ZapA is a bacterial cell division protein, and the version targeted here comes from Burkholderiales. The binder is an antibody Fv, and its site is a helical surface that mixes acidic, basic and small side chains.

Target sequence: MEQIDVRILDREYRLAVSPDQRERLLEAVSMVDGRMRALRDSGRVAGIDRIAVMAALQLANELLGAPAAGAGTTTTGDIIRRIRSIKEEIDAEIERQERLF

Starting Fv: VH: DVQLQESGPSLVKPSQTLSLTCSVTGDSVTSDYWSWIRKFPGNRLEYMGYVDPKGSTNYNPSLKSRISITRDTSKNQYYLDLNSVTTEDTATYYCANLRKGYWGQGTLVTVSA VL: DIVLTQSPATLSVTPGNSVSLSCRASQSIYHYLHWYQQKSHESPRLLIKYNDIRESGIPSRFRGRGRGTRFRLSINSVETEDFGMYFCQQDKTDNITFGGGTKLEIK

The two are predicted to dock like this:
Amino acid sequence: MEQIDVRILDREYRLAVSPDQRERLLEAVSMVDGRMRALRDSGRVAGIDRIAVMAALQLANELLGAPAAGAGTTTTGDIIRRIRSIKEEIDAEIERQERLF
Amino acid sequence: DVQLQESGPSLVKPSQTLSLTCSVTGDSVTSDYWSWIRKFPGNRLEYMGYVDPKGSTNYNPSLKSRISITRDTSKNQYYLDLNSVTTEDTATYYCANLRKGYWGQGTLVTVSA
Amino acid sequence: DIVLTQSPATLSVTPGNSVSLSCRASQSIYHYLHWYQQKSHESPRLLIKYNDIRESGIPSRFRGRGRGTRFRLSINSVETEDFGMYFCQQDKTDNITFGGGTKLEIK
Repeated sequence: MEQIDVRILDREYRLAVSPDQRERLLEAVSMVDGRMRALRDSGRVAGIDRIAVMAALQLANELLGAPAAGAGTTTTGDIIRRIRSIKEEIDAEIERQERLF
Repeated sequence: DVQLQESGPSLVKPSQTLSLTCSVTGDSVTSDYWSWIRKFPGNRLEYMGYVDPKGSTNYNPSLKSRISITRDTSKNQYYLDLNSVTTEDTATYYCANLRKGYWGQGTLVTVSA
Repeated sequence: DIVLTQSPATLSVTPGNSVSLSCRASQSIYHYLHWYQQKSHESPRLLIKYNDIRESGIPSRFRGRGRGTRFRLSINSVETEDFGMYFCQQDKTDNITFGGGTKLEIK
């Protein structure tokens, strides 16, 4: 296992990876980074946590064979609805965690 | 609405400095990355450099010895200076924000005696 | 420098047919590849960012695909408004580079 530094939405992360999986990891980093950058630059999603969840949902939707307008594409309306649903869930979890502290 | 507008001379003599201004409206020159791109006769595009939100610059290595990009935050403008021009610098010059896809209309600069 | 090589240089097509434009990178740029359209006397227009993400307002007939060093822009059912120059661009590194372009023209 080796440790590599990668950059996603201008933040550095140190990841452990086997040498034979390094290129696949870097490809995955670029896919996540690109989706996060697109979401940030659209101005429709604020906050790195919400941007990251939305990017993960786009990728998961792609894996599940969502409508094939293009890789990782869902209409803006669909994306917004998914962000709202997950934002509500995240906000509820953050509120619960704040009460514990 | 974001608008970028190039301004400056359309004719420059060899060995002089080419100086252009990009005026930005609808966004701040300090909030993002702002670039200069040129298109040569024959449709070849060349990235020249950018200025980042902190005022730091990045230049194309082929131009590094003769390019300067600066900005004036009070006027919301950024600038291109290209020293020691030759006829090979004749091109249409664009200011652009490549991240958001904003481009100026472009200004043709001819380098000729 | 990362060299982007576009082919063909010119592509003639009858409106209604589909085309695929090629961009090859001299080294892996992962998914950091963008596509632009430029019509005569206009500024470049961003079509596709990060390989396969359409910019807002771009018709669904434009589709990007690829990874690593090989990328394609597909245009299904070419319309008369689609004729012009197409450029790929990478920003995997801070030294941003463009491809030489493909001219899409009416057959």

Numbering runs sequentially along each chain. Antibody residues are marked VH or VL, and unmarked residues belong to ZapA. The site stretches from E23 to D41, with E62 nearby, and VL makes most of the starting contacts.

All structures and changes in binding here are computed from modelled interfaces, not measured. Each round mutates the parent sequence, meaning the best design so far.

## Round 1: Two threonines

VL Y50 rests against G34 and R37, while VL D52 forms a salt bridge with R35 but sits near the like-charged E62. What does VL Y50T + VL D52T do?

Result: Computed binding goes down sharply, and no reliable complex is predicted. Threonine probably replaces neither the broad ring nor the charge, though the two losses cannot be separated.

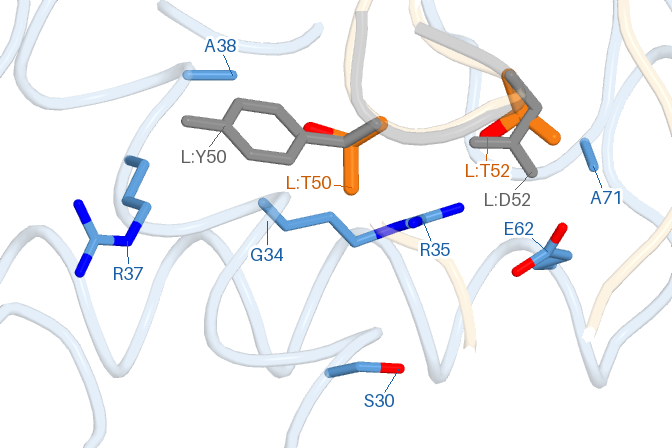
VL Y50T + VL D52T overlaid on the parent pose near G34, R35, R37 and E62, with old side chains gray, new ones orange and target residues blue. Only one of the repeated predictions is pictured each time, with dashes for its possible hydrogen bonds; the discussion ignores those that don't recur across predictions.

## Round 2: Inside CDR-L3

Neither VL K92 nor VL D94 touches ZapA consistently. Does VL K92Y + VL D94G matter?

Result: Predicted affinity is much lower, and the Fv's placement becomes uncertain. Direct contacts do not explain this; a change in loop shape is one possibility.

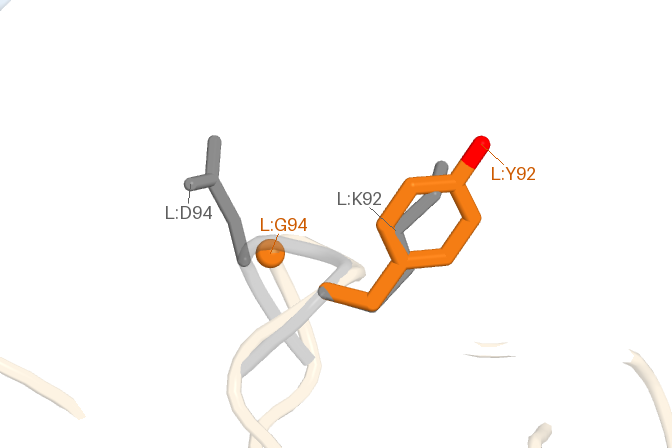
VL K92Y + VL D94G on the parent pose, with no target residue close enough to draw.

## Round 3: Two charged positions

VH R99 pairs with D41 while lying near the positive R40, and VL D52 pairs with R35. How does VH R99G + VL D52L fare?

Result: The variant is far inferior by the score, with no convincing docked arrangement. Removing two salt bridges without supplying polar replacements is a plausible cause.

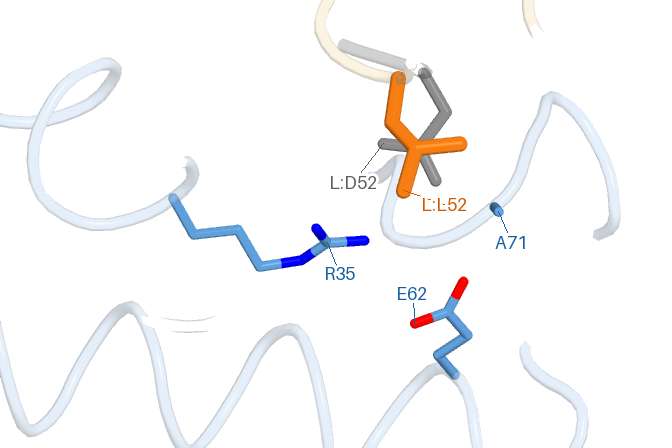
VL D52L on the parent pose, beside R35 and E62.

## Round 4: Around the rim

VL R54 only grazes T73, and VL D91 has no lasting target contact. What follows from VL R54L + VL D91E?

Result: Computed binding goes up, and this becomes the parent sequence. Neither new side chain engages ZapA steadily, so the contacts leave the gain unexplained.

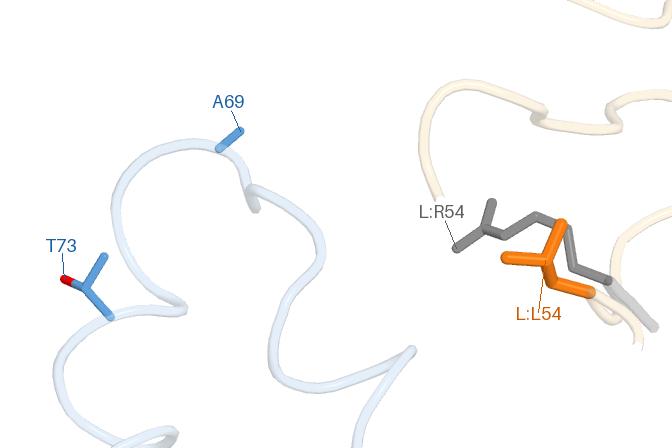
VL R54L with A69 and T73.

## Round 5: Opposite ends of the site

VH R99 now lies near R37 and R40, both positive. VL Y30 hydrogen-bonds to E23 and lies across E23, L26, E27 and S30. What about VH R99N + VL Y30K?

Result: Predicted affinity is far lower, with no dependable pose, and the parent sequence stays. Lysine could complement the glutamates in charge, but it may be a poor substitute for tyrosine's flat packing surface.

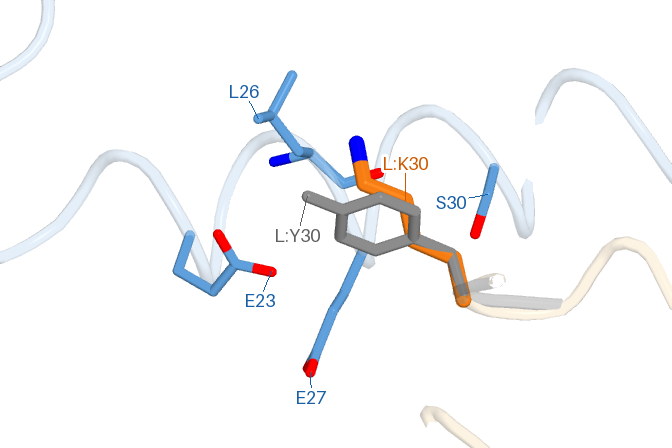
VL Y30K on the parent pose, facing E23, L26, E27 and S30.

## Round 6: Proline and valine

VL I53 packs against R35 and A38, and VH R99 still neighbours the two target arginines. How does VH R99P + VL I53V compare?

Result: It is much inferior by the score and cannot be placed with confidence. Proline may distort CDR-H3, while the shorter valine may give up packing.

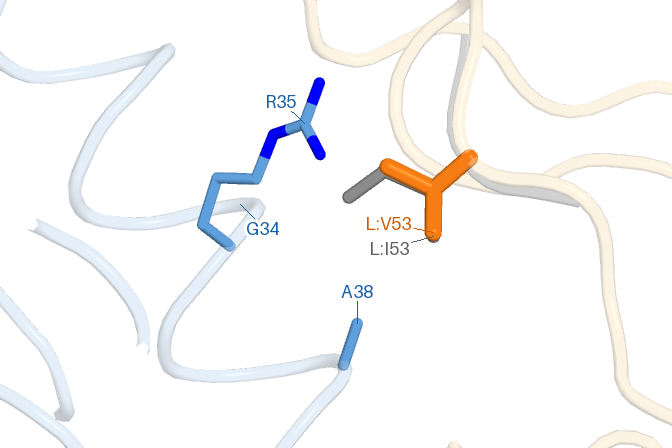
VL I53V on the parent pose, near G34, R35 and A38.

## Round 7: Asparagine and phenylalanine

VH R99 faces the like charges of R37 and R40, whereas VL L33 makes no regular contact with ZapA. What happens with VH R99N + VL L33F?

Result: Predicted affinity is higher, and both mutations are carried forward. VH N99 lightly brushes R40 and D41, and VL F33 stays out of steady contact. Elsewhere, VL H31 loses one hydrogen bond to S30, and VH D32 comes near the like-charged D41.

Less repulsion between arginines may help, although VL F33 could act indirectly. Since round 5 also contains VH R99N, suspicion there shifts toward VL Y30K.

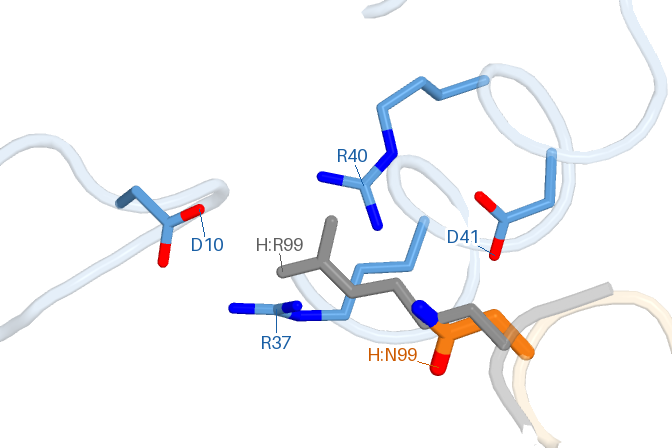
VH R99N among R37, R40 and D41.

## Round 8: The middle of the site

VL H31 contacts S30 and M31, with a backbone hydrogen bond to S30. VL Y50 covers G34 and R37, and VL D52 pairs with R35. What does VL H31N + VL Y50F + VL D52N bring?

Result: The trio is superior by the score and enters the parent sequence. VL N31 and VL F50 preserve their predecessors' contacts, while VL N52 trades the salt bridge for hydrogen bonds to both R35 and E62. R37 gains a hydrogen bond with VH N99 and a salt bridge with VL E91, though VL Y32 and VL R67 lose some packing.

A neutral amide both donates and accepts hydrogen bonds, which plausibly suits a spot between opposite charges. Still, no single mutation can take the credit.

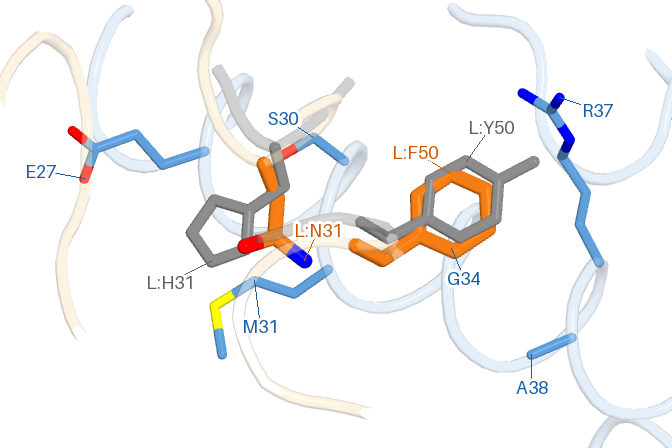
VL H31N + VL Y50F alongside S30, M31, G34 and R37.

## Round 9: Two reversions

VH N99 hydrogen-bonds to R37, and VL N31 sits against S30 and M31. What if VH N99R + VL N31H restores the original residues?

Result: Computed binding goes down, so both asparagines stay. VL H31 makes the same contacts as VL N31, but VH R99 loses the bond to R37 and lies near R40. The contact of VH K100 with D41 and the bond from VL N52 to E62 also disappear. This points to charge repulsion at VH 99 without isolating it.

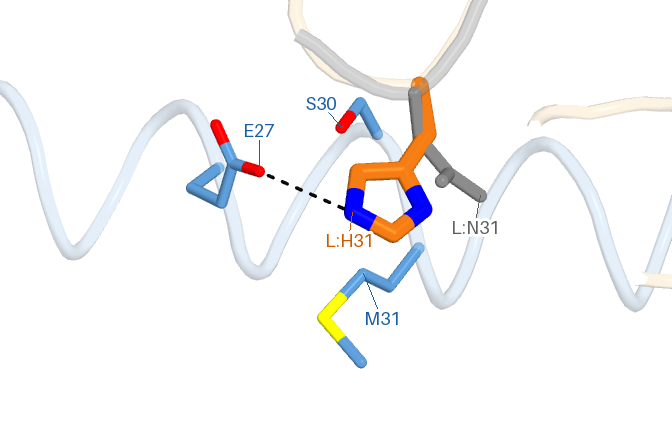
VL N31H next to E27, S30 and M31.

## Round 10: The neighbours of A38

The framework residue VL K49 leans on A38, and VL I53 touches both A38 and R35. What is the effect of VL K49S + VL I53Q?

Result: Predicted affinity is much lower. VL S49 has no stable contact, VL Q53 keeps only R35, and VL N52 loses its bond to E62. Uncovering the small, nonpolar A38 likely costs more than is returned by added packing from VL Y30 and VL R67.

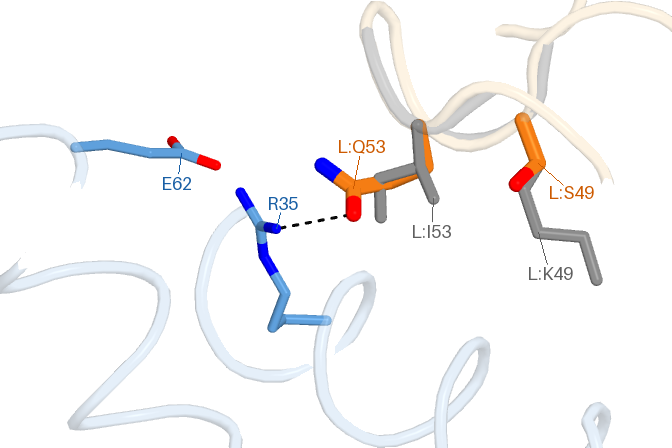
VL K49S + VL I53Q near R35 and E62, with the parent overlaid on the variant's pose.

## Round 11: Resizing CDR-L2 side chains

VL N52 links R35 and E62, beside VL I53 on R35 and A38. How does ZapA respond to VL N52W + VL I53V?

Result: Computed binding goes down steeply. VL W52 lies against M31 without either hydrogen bond, and VL V53 reaches only A38. New contacts elsewhere, including a salt bridge from VL K49 to D41, apparently cannot make up for releasing R35 and E62.

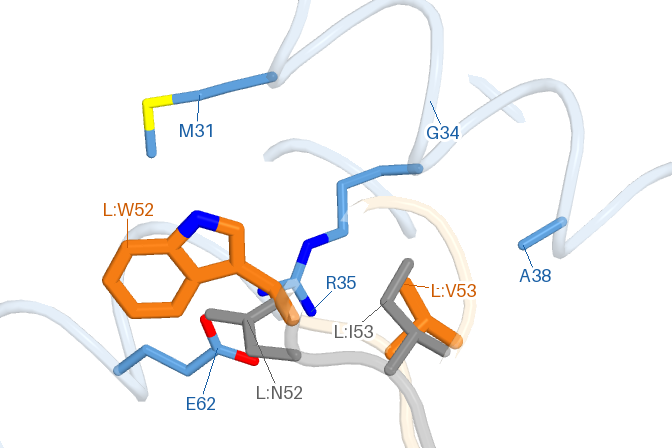
VL N52W + VL I53V with M31, R35, A38 and E62.

## Round 12: Proline and arginine

VH K100 rests on D41, while VL N31 contacts M31 and makes a backbone hydrogen bond with S30. Where does VH K100P + VL N31R lead?

Result: The pair is far inferior by the score, and no trustworthy complex emerges. Arginine may be too long for a position so close to the helix, or proline may strain CDR-H3.

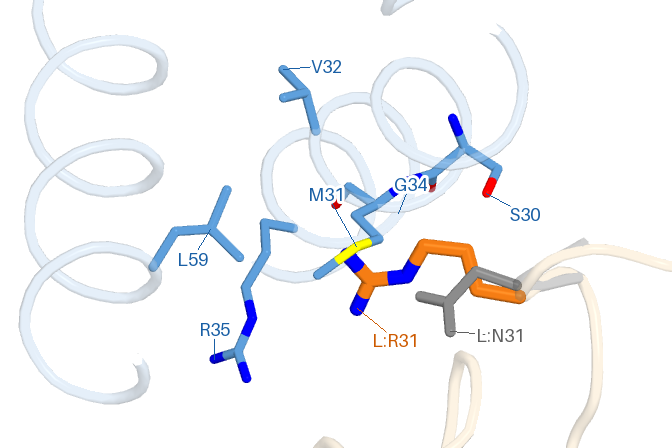
VL N31R on the parent pose, near S30, M31, R35 and L59.

## Round 13: Two hydrogen-bonding positions

VH N99 bonds to R37, and VL Y32 bonds to D33 while packing against S30. What comes of VH N99R + VL Y32N?

Result: Predicted affinity is far lower, and the binding geometry is unresolved. The arginine probably revives the repulsion suspected earlier, and asparagine may be too short to do the tyrosine's two jobs.

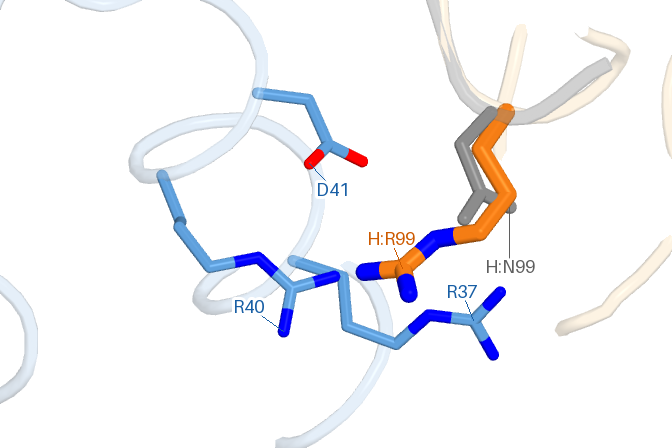
VH N99R on the parent pose, beside R37, R40 and D41.

## Round 14: Three polar substitutions

VL Y30 contacts E23, L26 and E27, VL F50 covers G34 and R37, and VL I53 meets R35 and A38. How does VL Y30E + VL F50E + VL I53N perform?

Result: Computed binding goes down heavily, leaving no credible pose. Three packing side chains are replaced at once, and VL E30 would face two target glutamates, so lost packing and repulsion may both contribute.

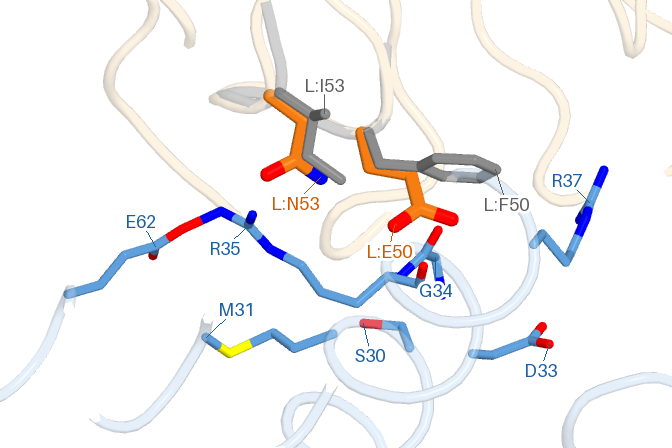
VL F50E + VL I53N on the parent pose, near G34, R35 and R37.

## Round 15: Two tryptophans and an asparagine

VH K100 touches D41, VL N52 bonds to R35 and E62, and VL E91 pairs with R37. What does VH K100N + VL N52W + VL E91W change?

Result: The variant is much inferior by the score. VH N100 still touches D41, and VL W52 packs against M31, R35 and L59, but VL W91 finds no steady partner. R37 loses its bonds to both antibody chains, and VL I53 slips off A38. Extra bulk seems a poor exchange for matched polar contacts.

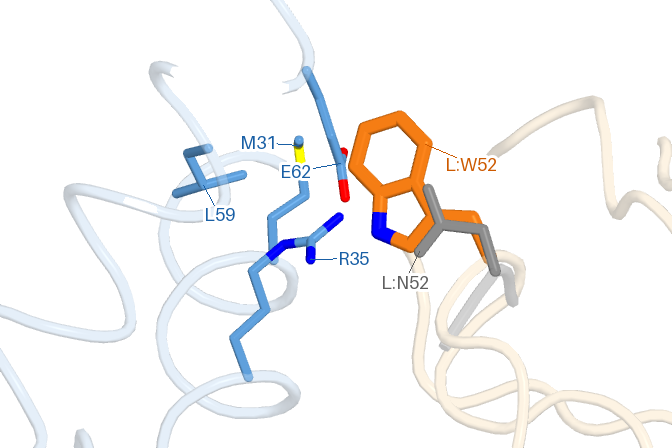
VL N52W with M31, R35, L59 and E62.

## What ZapA wants from a binder

The best design is the one from round 8, with predicted affinity far higher than at the start and a confidently modelled interface. It carries VH R99N + VL H31N + VL L33F + VL Y50F + VL D52N + VL R54L + VL D91E.

Final Fv: VH: DVQLQESGPSLVKPSQTLSLTCSVTGDSVTSDYWSWIRKFPGNRLEYMGYVDPKGSTNYNPSLKSRISITRDTSKNQYYLDLNSVTTEDTATYYCANLNKGYWGQGTLVTVSA VL: DIVLTQSPATLSVTPGNSVSLSCRASQSIYNYFHWYQQKSHESPRLLIKFNNILESGIPSRFRGRGRGTRFRLSINSVETEDFGMYFCQQEKTDNITFGGGTKLEIK

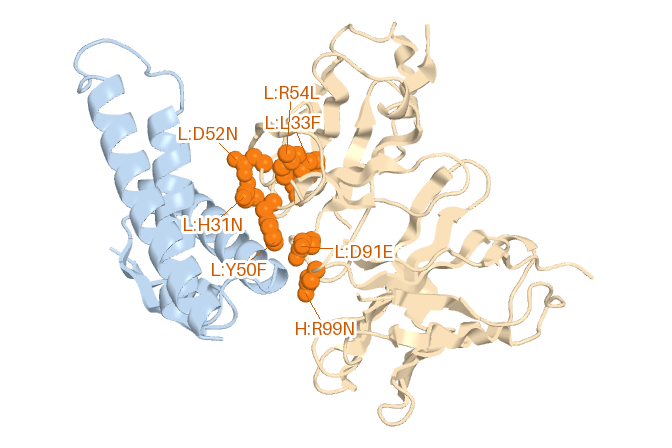
The final complex, with ZapA pale blue, the Fv pale orange and the mutated side chains as orange spheres.

The predictions favor a row of packing side chains along the helix: tyrosine at VL 30 over E23, L26 and E27, tyrosine at VL 32 reaching D33, an aromatic ring at VL 50 over G34 and R37, and isoleucine at VL 53 against R35 and A38. VL K49 helps cover A38, and VH K100 rests on D41.

Around that row, they favor matched polar partners: asparagine at VL 31 by S30, asparagine at VL 52 between R35 and E62, and VH N99 with VL E91 at R37. VL R67 adds a salt bridge to E27.

They disfavor arginine at VH 99, tryptophan at VL 52, proline in CDR-H3, and small or charged replacements for the aromatic rings. Positions with no steady contact also deserve care, since changing them moves computed binding in both directions. Because every mutation is tested alongside others, these preferences for individual positions remain inferences.